Target, a cupin type-2 domain-containing protein: MPLSSTEDRLGRPSRSRVEKKQRRKSANFNFSLVNFYAGAKNKFHSHTSDQILFVTKGEGIVASEAEEVGISTGDTAFIPAGEKHWHGAADGQDFTHISLTGADSETTQYDD

Starting antibody Fv: VH: EVQLVQSGAEVKKPGESLKISCKGSGYIFTDHYMHWVRQAPGQRLEWMGSIFAGSGTPAYNQKFKDRFVFSLDTSVSTAYLQISSLKAEDTAVYYCARQQSLYLEYWGQGTTVTVSS VL: DIQMTQSPSSVSASVGDRVTITCSASQGDGSWLNWYQQKPGKAPKLLIYHASSLQSGVPSRFSGSGSGTDFTLTISSLQPEDFATYYCQYFKTLPPTFGGGTKLEIK

The two are predicted to dock like this:
Amino acid sequence: MPLSSTEDRLGRPSRSRVEKKQRRKSANFNFSLVNFYAGAKNKFHSHTSDQILFVTKGEGIVASEAEEVGISTGDTAFIPAGEKHWHGAADGQDFTHISLTGADSETTQYDD
Amino acid sequence: EVQLVQSGAEVKKPGESLKISCKGSGYIFTDHYMHWVRQAPGQRLEWMGSIFAGSGTPAYNQKFKDRFVFSLDTSVSTAYLQISSLKAEDTAVYYCARQQSLYLEYWGQGTTVTVSS
Amino acid sequence: DIQMTQSPSSVSASVGDRVTITCSASQGDGSWLNWYQQKPGKAPKLLIYHASSLQSGVPSRFSGSGSGTDFTLTISSLQPEDFATYYCQYFKTLPPTFGGGTKLEIK
Repeated sequence: MPLSSTEDRLGRPSRSRVEKKQRRKSANFNFSLVNFYAGAKNKFHSHTSDQILFVTKGEGIVASEAEEVGISTGDTAFIPAGEKHWHGAADGQDFTHISLTGADSETTQYDD
Repeated sequence: EVQLVQSGAEVKKPGESLKISCKGSGYIFTDHYMHWVRQAPGQRLEWMGSIFAGSGTPAYNQKFKDRFVFSLDTSVSTAYLQISSLKAEDTAVYYCARQQSLYLEYWGQGTTVTVSS
Repeated sequence: DIQMTQSPSSVSASVGDRVTITCSASQGDGSWLNWYQQKPGKAPKLLIYHASSLQSGVPSRFSGSGSGTDFTLTISSLQPEDFATYYCQYFKTLPPTFGGGTKLEIK
């Protein structure tokens, strides 16, 4: 399985962000469902807004420069604006979470 | 091959200080957390704390935050545990262990510390 | 902090026996439990991570199960080299917590 964990996963149309069409989508929030497969993890990044992760399936890991933390179905993780972090599935596991950020949030990627 | 090699056994008197080293090899030292685990004679494993080798940020078990200091020298891929004001109850084997994900995958051979008057 | 209750504290068994060791966490969810084997005078060795994932190089007679707060390590057919003390460790967040250990003695 590719390690892709974002909406732009290779070769597959995303179904995780299907929302009922309204007069408008949220003006204040980016809301999406994100899947990680087979222990996939993203790299260190930060957002200009706060980010909330809510685990809907499986088990994952959220890491800052200070610690790594396991998160299970039903857990919520709060990542402050500007905090350098990565997250993804626990080794060998699948992991699905909701991501909530501010509508104007911008992401900075940090390379190894 | 990932390896953690610790400094040799120490025999000390109460009130002295010591510094245990743990040299990592076979991996990128600064990408990983190093943990310290203590085992007094005949006792269970006891987590002392951890340090992220990439930033030097430590996390201490409350029990050990007074006289125990974690540090690093990344130029030689080495983590250190310093114990000051040694007490007889500090007699134990001290292990370093490298974290993978949320488990301790590789362990040093241990450093035996004996504190006796 | 999470407290781990590991039982039994010791067990005697014969080669070929099936041995079961349990750990219960005072609280927790998911499968954030690891098992280690420690032989006398040696460092602990990881056997199982994330409740049931077998570490590379560990014989398949070792298996783990459980989730939430109750976990089990099973040795399906005990071998002479399995004489050791076994520790569980719950590690979802800091601090990770070790169980009290189970000393396995071969008759």

The site was an acidic surface built around target residues E59 to D75, with A90, D91 and Q93 alongside. Antibody residues are labelled heavy or light and numbered sequentially along each chain; unlabelled residues are the target's. All structures and binding effects here were computed, and none was measured.

The first trial made heavy Y33F in CDR-H1, where the tyrosine lay against A66, E67 and E68 and hydrogen bonded to the S64 and E67 backbone. The mutant outperformed the start in silico and became the working design. Phenylalanine kept the packing and heavy L102 gained V69, suggesting that the hydroxyl's bonds had not repaid the cost of burying it.

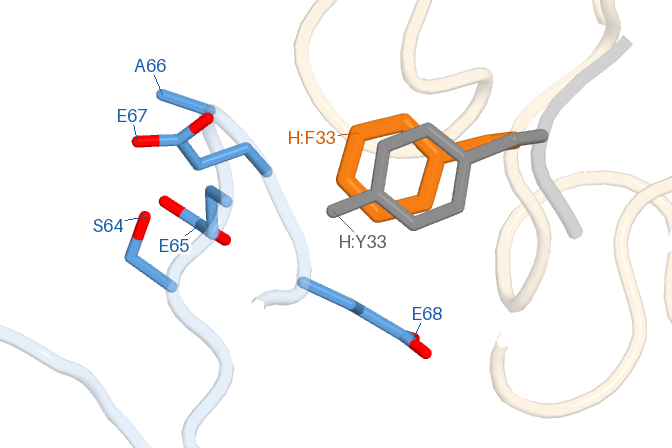
Heavy Y33F beside S64 to E68, with the old side chain gray, the new one orange and target residues blue. Each close-up shows one of several predicted models, with close polar atoms joined by dashes; only those that persist from model to model count as bonds in the text.

Trial 2 combined heavy Q100N, at a CDR-H3 residue grazing D91, with light D29N, whose CDR-L1 aspartate hydrogen bonded to S72 but sat near D75. The pair outperformed the working design in silico and was carried forward. Heavy N100 still only grazed D91, while light N29 bonded to D75. Relief of charge repulsion was the likeliest reason, though neither mutation was tested alone.

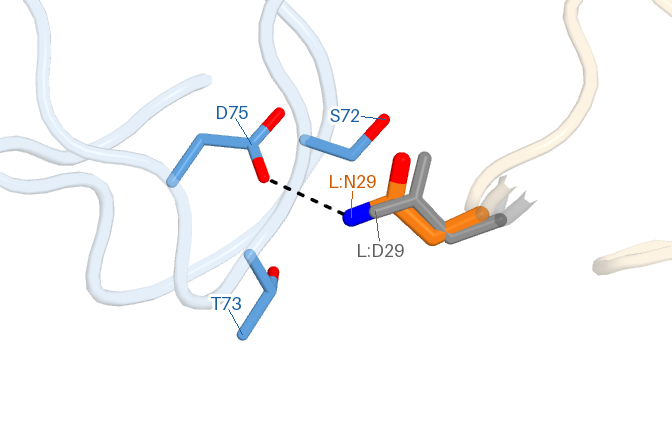
Light D29N with S72, T73 and D75.

Heavy L102 in CDR-H3 rested on E68 and V69, and light N29 bonded to D75. Trial 3 introduced heavy L102E and light N29S, which underperformed by a wide margin in silico. The glutamate packed and bonded to the V69 backbone but brought negative charge beside E68, and the serine lost D75. Either could have been costly.

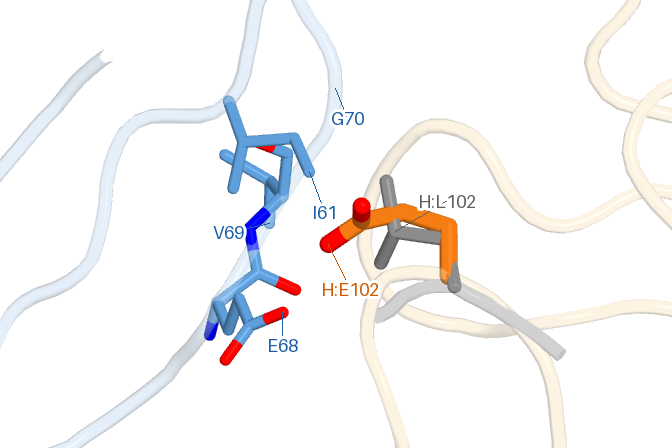
Heavy L102E with I61, E68, V69 and G70.

In trial 4, heavy F33W enlarged the ring lying on A66 to E68, and heavy Y103I removed a hydrogen bond to D91. Predicted performance held level, so neither was kept. Tryptophan missed E68, isoleucine made no lasting contact, and light S31 and H50 lost bonds to E59. New bonds from heavy N100 and S101 to D91, and from heavy L102 to E68, may have compensated.

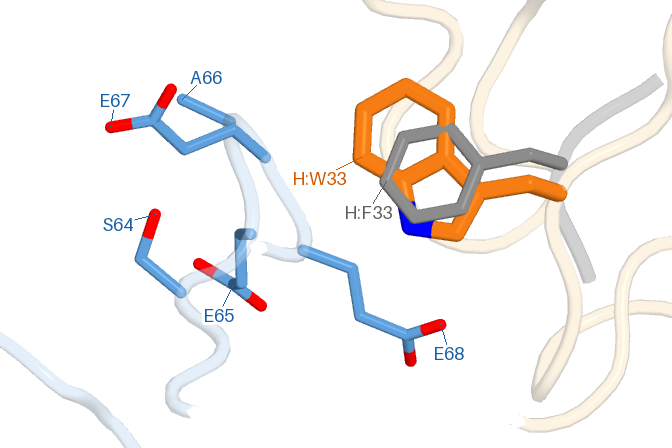
Heavy F33W with S64 to E68.

Trial 5 tested heavy I28T, at a CDR-H1 position with no consistent target contact. It matched the working design in silico and was set aside. Threonine stayed out of the interface too.

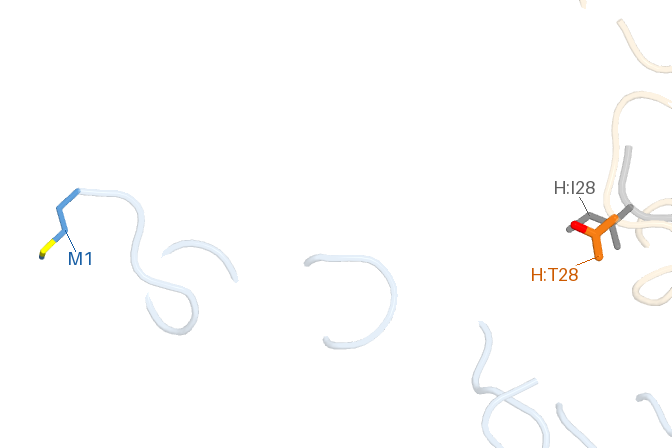
Heavy I28T with M1.

Heavy S55T and heavy N100H, in trial 6, replaced residues that only brushed E65 and D91, respectively. The computed result was about the same. Threonine packed on E65 and histidine hydrogen bonded to D91, but these added contacts brought no evident benefit, and both mutations were dropped.

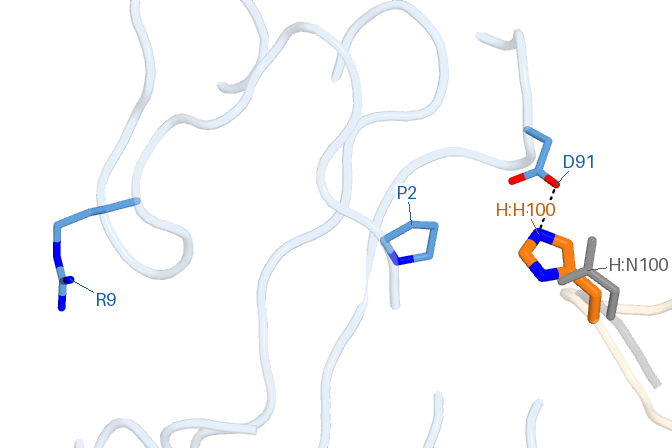
Heavy N100H with P2, R9 and D91.

Trial 7 paired heavy D31E, at a residue without stable contacts, with heavy F33S, which removed the ring from A66 to E68. The variant ran even with the working design in silico and was not adopted. Neither new residue engaged the target, and heavy L102 lost V69. The contacts did not explain why so much packing could be spared.

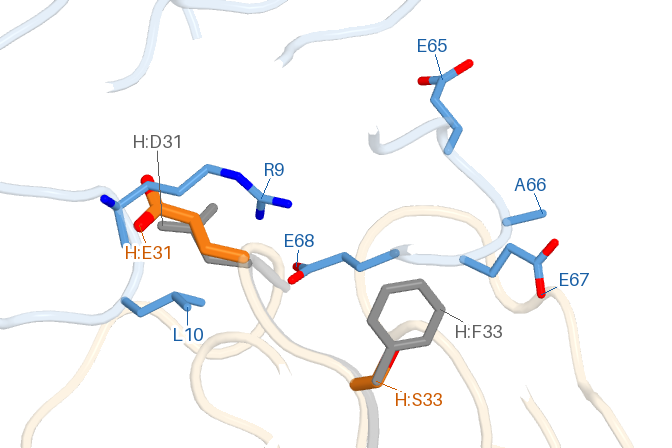
Heavy F33S and D31E with R9, L10 and E65 to E68.

Heavy F52 in CDR-H2 leaned on E65, and trial 8 made heavy F52Y. Little changed in silico, so phenylalanine stayed. Tyrosine packed on E65 too, and its hydroxyl found no target partner.

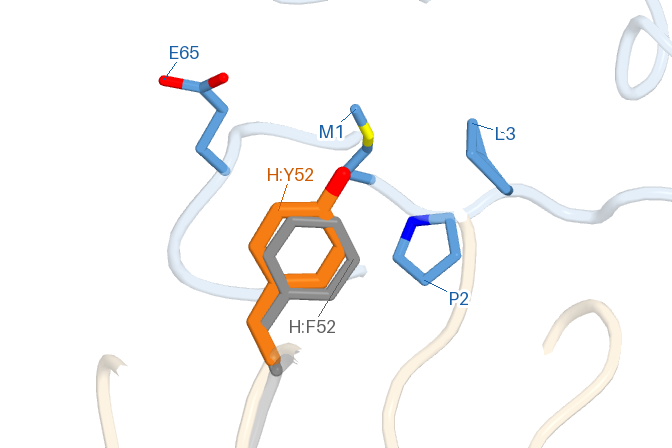
Heavy F52Y with M1, P2, L3 and E65.

Trial 9 combined heavy F33Y, over A66 to E68, with light K92S in CDR-L3. The lysine had packed on G70, bonded to it backbone to backbone, and formed a salt bridge with D75. The combination underperformed in silico. Tyrosine regained its backbone bonds, while serine kept only the G70 bond. Since tyrosine had already fared worse than phenylalanine, the salt bridge's share of the loss was uncertain.

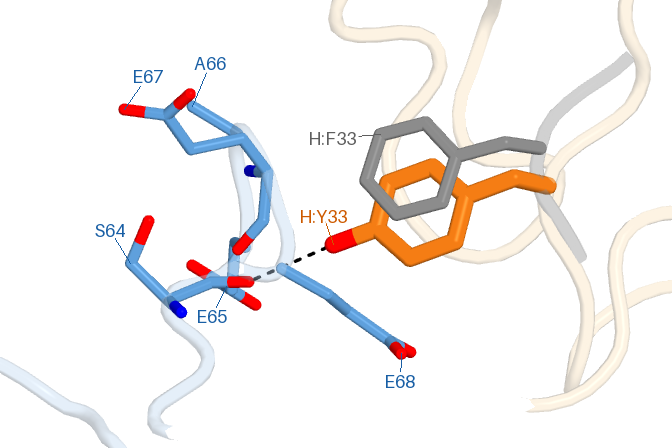
Heavy F33Y with S64 to E68.

Light W32 in CDR-L1 covered E59, G60, I61, G70 and A90, hydrogen bonding to E59 and S72. Trial 10 made light W32E alone, and it underperformed severely in silico. Glutamate lost those contacts and sat near E59. The small glycines and alanine probably offered a shelf for a flat ring, and the mutation both vacated it and added repulsion.

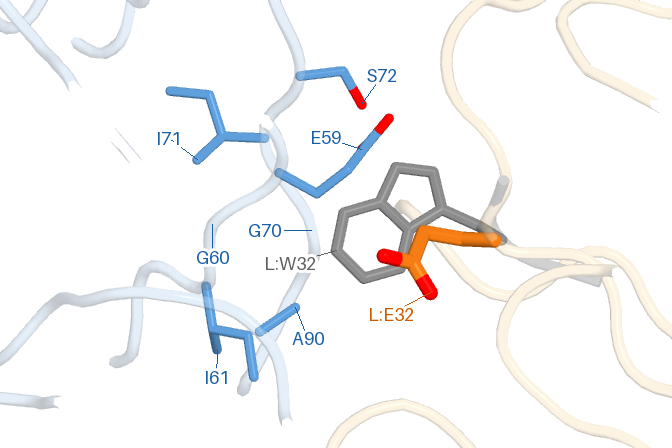
Light W32E with E59 to I61, G70 to S72 and A90.

In trial 11, heavy Y27R changed a CDR-H1 residue with no regular contact, and heavy Q99L a CDR-H3 residue that skimmed E68. Together they outperformed the working design in silico and replaced it. Leucine packed on E68, heavy N100 and S101 bonded to D91, and the heavy S101 backbone bonded to E68, although light T93 lost V69. Leucine may have seated the loop better. The arginine made no lasting contact, but its charge could also have helped near an acidic surface.

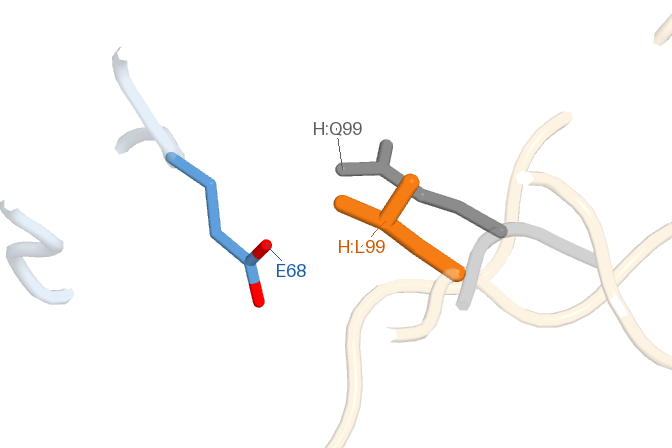
Heavy Q99L with E68.

Trial 12 made heavy S55F, at the fringe of E65, and light S31N, where the backbone bonded to E59. This variant badly underperformed in silico. No reliable binding arrangement emerged, so crowding by either larger side chain remained only a guess.

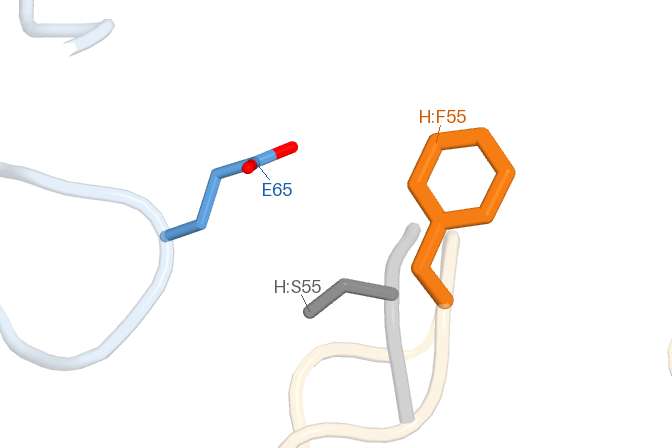
Heavy S55F with E65, the variant laid onto the earlier design's pose.

Heavy F33 now spanned E65 to E68, and heavy L99 lay on E68. Trial 13 introduced heavy F33R and heavy L99K, which underperformed the working design in silico. Arginine bonded to the E65 and A66 backbone and lysine formed a salt bridge with E68, but heavy S101 and L102 lost their backbone bonds to E68. Charge pairing apparently did not make up for the disturbed loop.

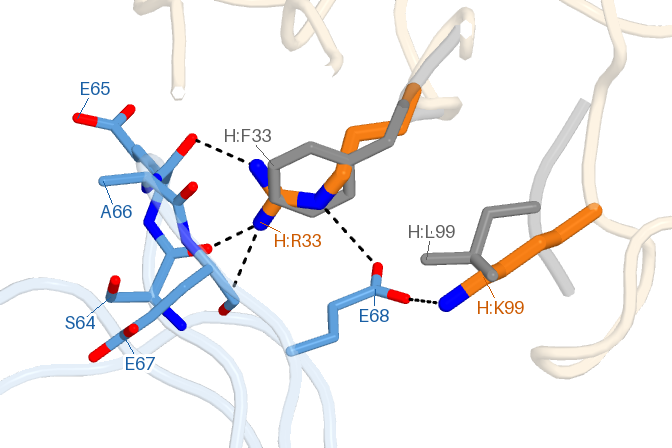
Heavy F33R and L99K with S64 to E68.

Trial 14 tried heavy F33I, over E65 to E68, with heavy L102V, where leucine packed on I61, E68 and V69 and bonded to E68 through its backbone. In silico, the pair underperformed heavily. Isoleucine reached only E68, valine lost V69 and the backbone bond, and heavy residues 99 to 101 also lost contacts. These shorter, beta-branched side chains may have supported CDR-H3 poorly.

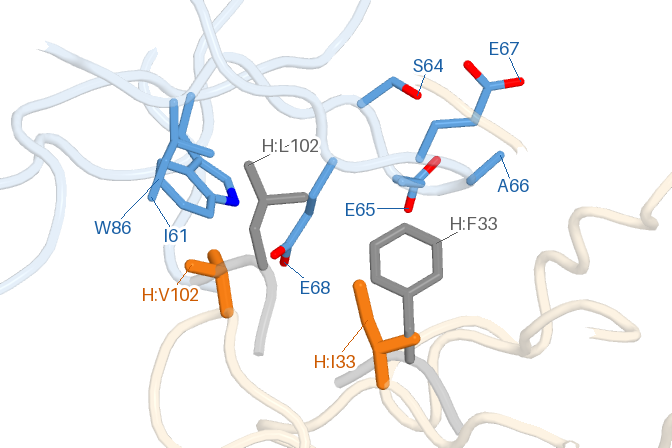
Heavy F33I and L102V with I61, S64 to E68 and W86.

Heavy S101 hydrogen bonded to D91 and, through its backbone, to E68. Heavy S101E, in trial 15, greatly underperformed in silico. Glutamate gained a salt bridge with K41 and a bond to the D91 backbone, but lost the E68 bond, while heavy N100 and Y103 lost theirs to D91. Placing an acid beside D91 probably broke up this network.

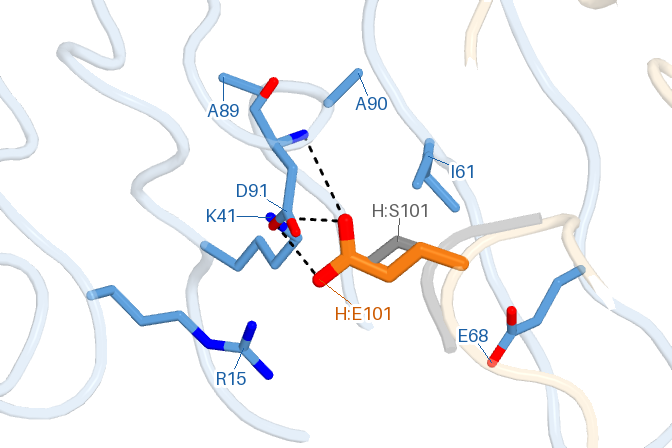
Heavy S101E with R15, K41, I61, E68 and A89 to D91.

Trial 16 put heavy S101P at that same link to E68 and D91, along with heavy F52H, whose original ring touched F44 and E65. The result underperformed in silico. Histidine kept only E65. Proline packed on I61, E68 and W86 but, lacking both a backbone NH and a hydroxyl, made neither of serine's bonds, a plausible contributor to the decline.

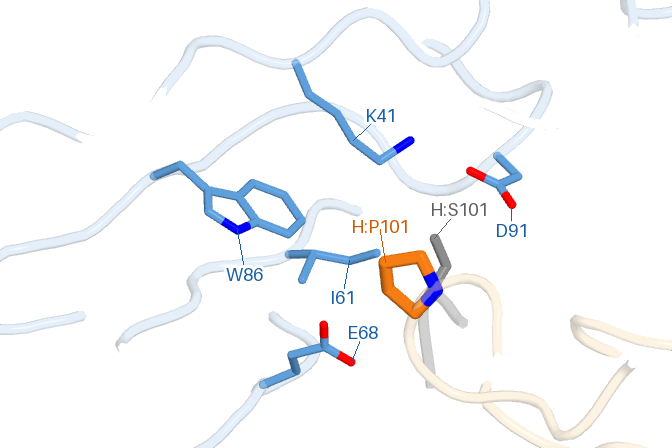
Heavy S101P with K41, I61, E68, W86 and D91.

Heavy S101N, in trial 17, again replaced the serine bonded to E68 and D91. It tied with the working design in silico and was not retained. Asparagine preserved both bonds and packed on K41, I61 and D91, though heavy N100 lost its D91 bond. A neutral hydrogen bond donor seemed to be what this position needed.

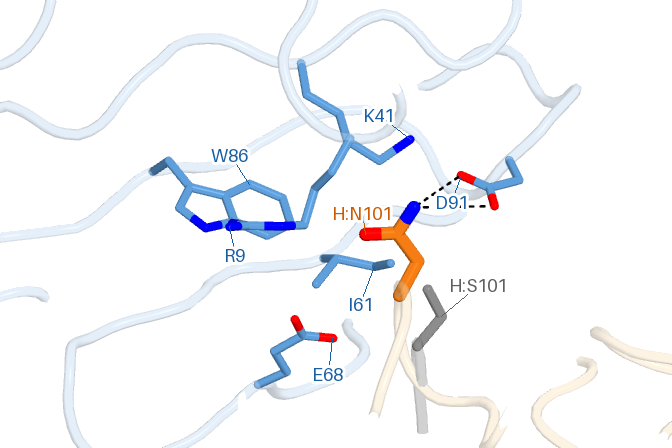
Heavy S101N with R9, K41, I61, E68, W86 and D91.

Trial 18 combined heavy F33K, at the ring across E65 to E68, with light N29S, at the bond to D75. The variant underperformed sharply in silico. Lysine made a salt bridge with E68 and bonded to the target backbone, yet heavy S101 and L102 again lost their E68 bonds, and serine lost D75. Either loss might have outweighed the new charge pair.

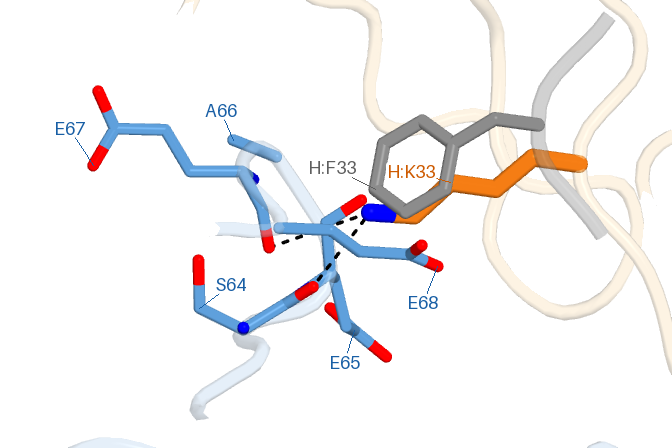
Heavy F33K with S64 to E68.

The best design came from trial 11 and carried heavy Y27R, Y33F, Q99L and Q100N with light D29N. It far outperformed the start in silico, with a confidently predicted interface.

Final sequence: VH: EVQLVQSGAEVKKPGESLKISCKGSGRIFTDHFMHWVRQAPGQRLEWMGSIFAGSGTPAYNQKFKDRFVFSLDTSVSTAYLQISSLKAEDTAVYYCARLNSLYLEYWGQGTTVTVSS VL: DIQMTQSPSSVSASVGDRVTITCSASQGNGSWLNWYQQKPGKAPKLLIYHASSLQSGVPSRFSGSGSGTDFTLTISSLQPEDFATYYCQYFKTLPPTFGGGTKLEIK

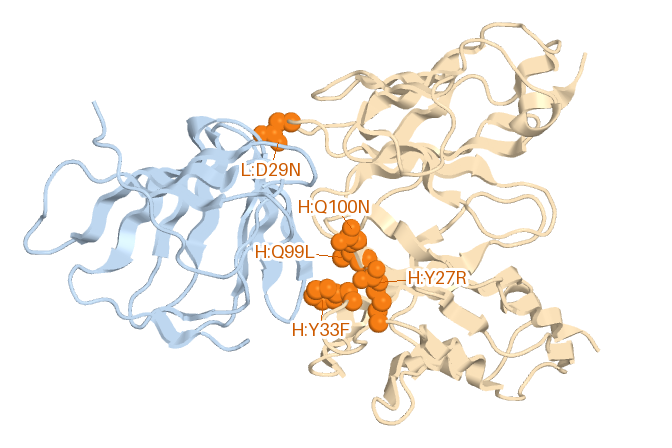
The final complex, with the target pale blue, the antibody pale orange and side chains that differ from the start as orange spheres.

The predictions favored tryptophan at light 32, over the G60, G70 and A90 shelf, and a CDR-H3 fitted closely against E68 and D91. In that loop they favored leucines at heavy 99 and 102 and a neutral donor, serine or asparagine, at heavy 101. Phenylalanine beat tyrosine at heavy 33, although tryptophan and serine were tolerated in paired mutations. Near D75, asparagine at light 29 and lysine at light 92 were preferred, on evidence from paired mutations only.

The predictions argued most strongly against new acids beside E59, E68 or D91. Positive charge was no simple remedy, since variants with basic residues at heavy 33 or 99 underperformed despite forming salt bridges. Every variant that lost CDR-H3's backbone bonds to E68 also underperformed, so the models favored preserving those bonds over adding charge pairs.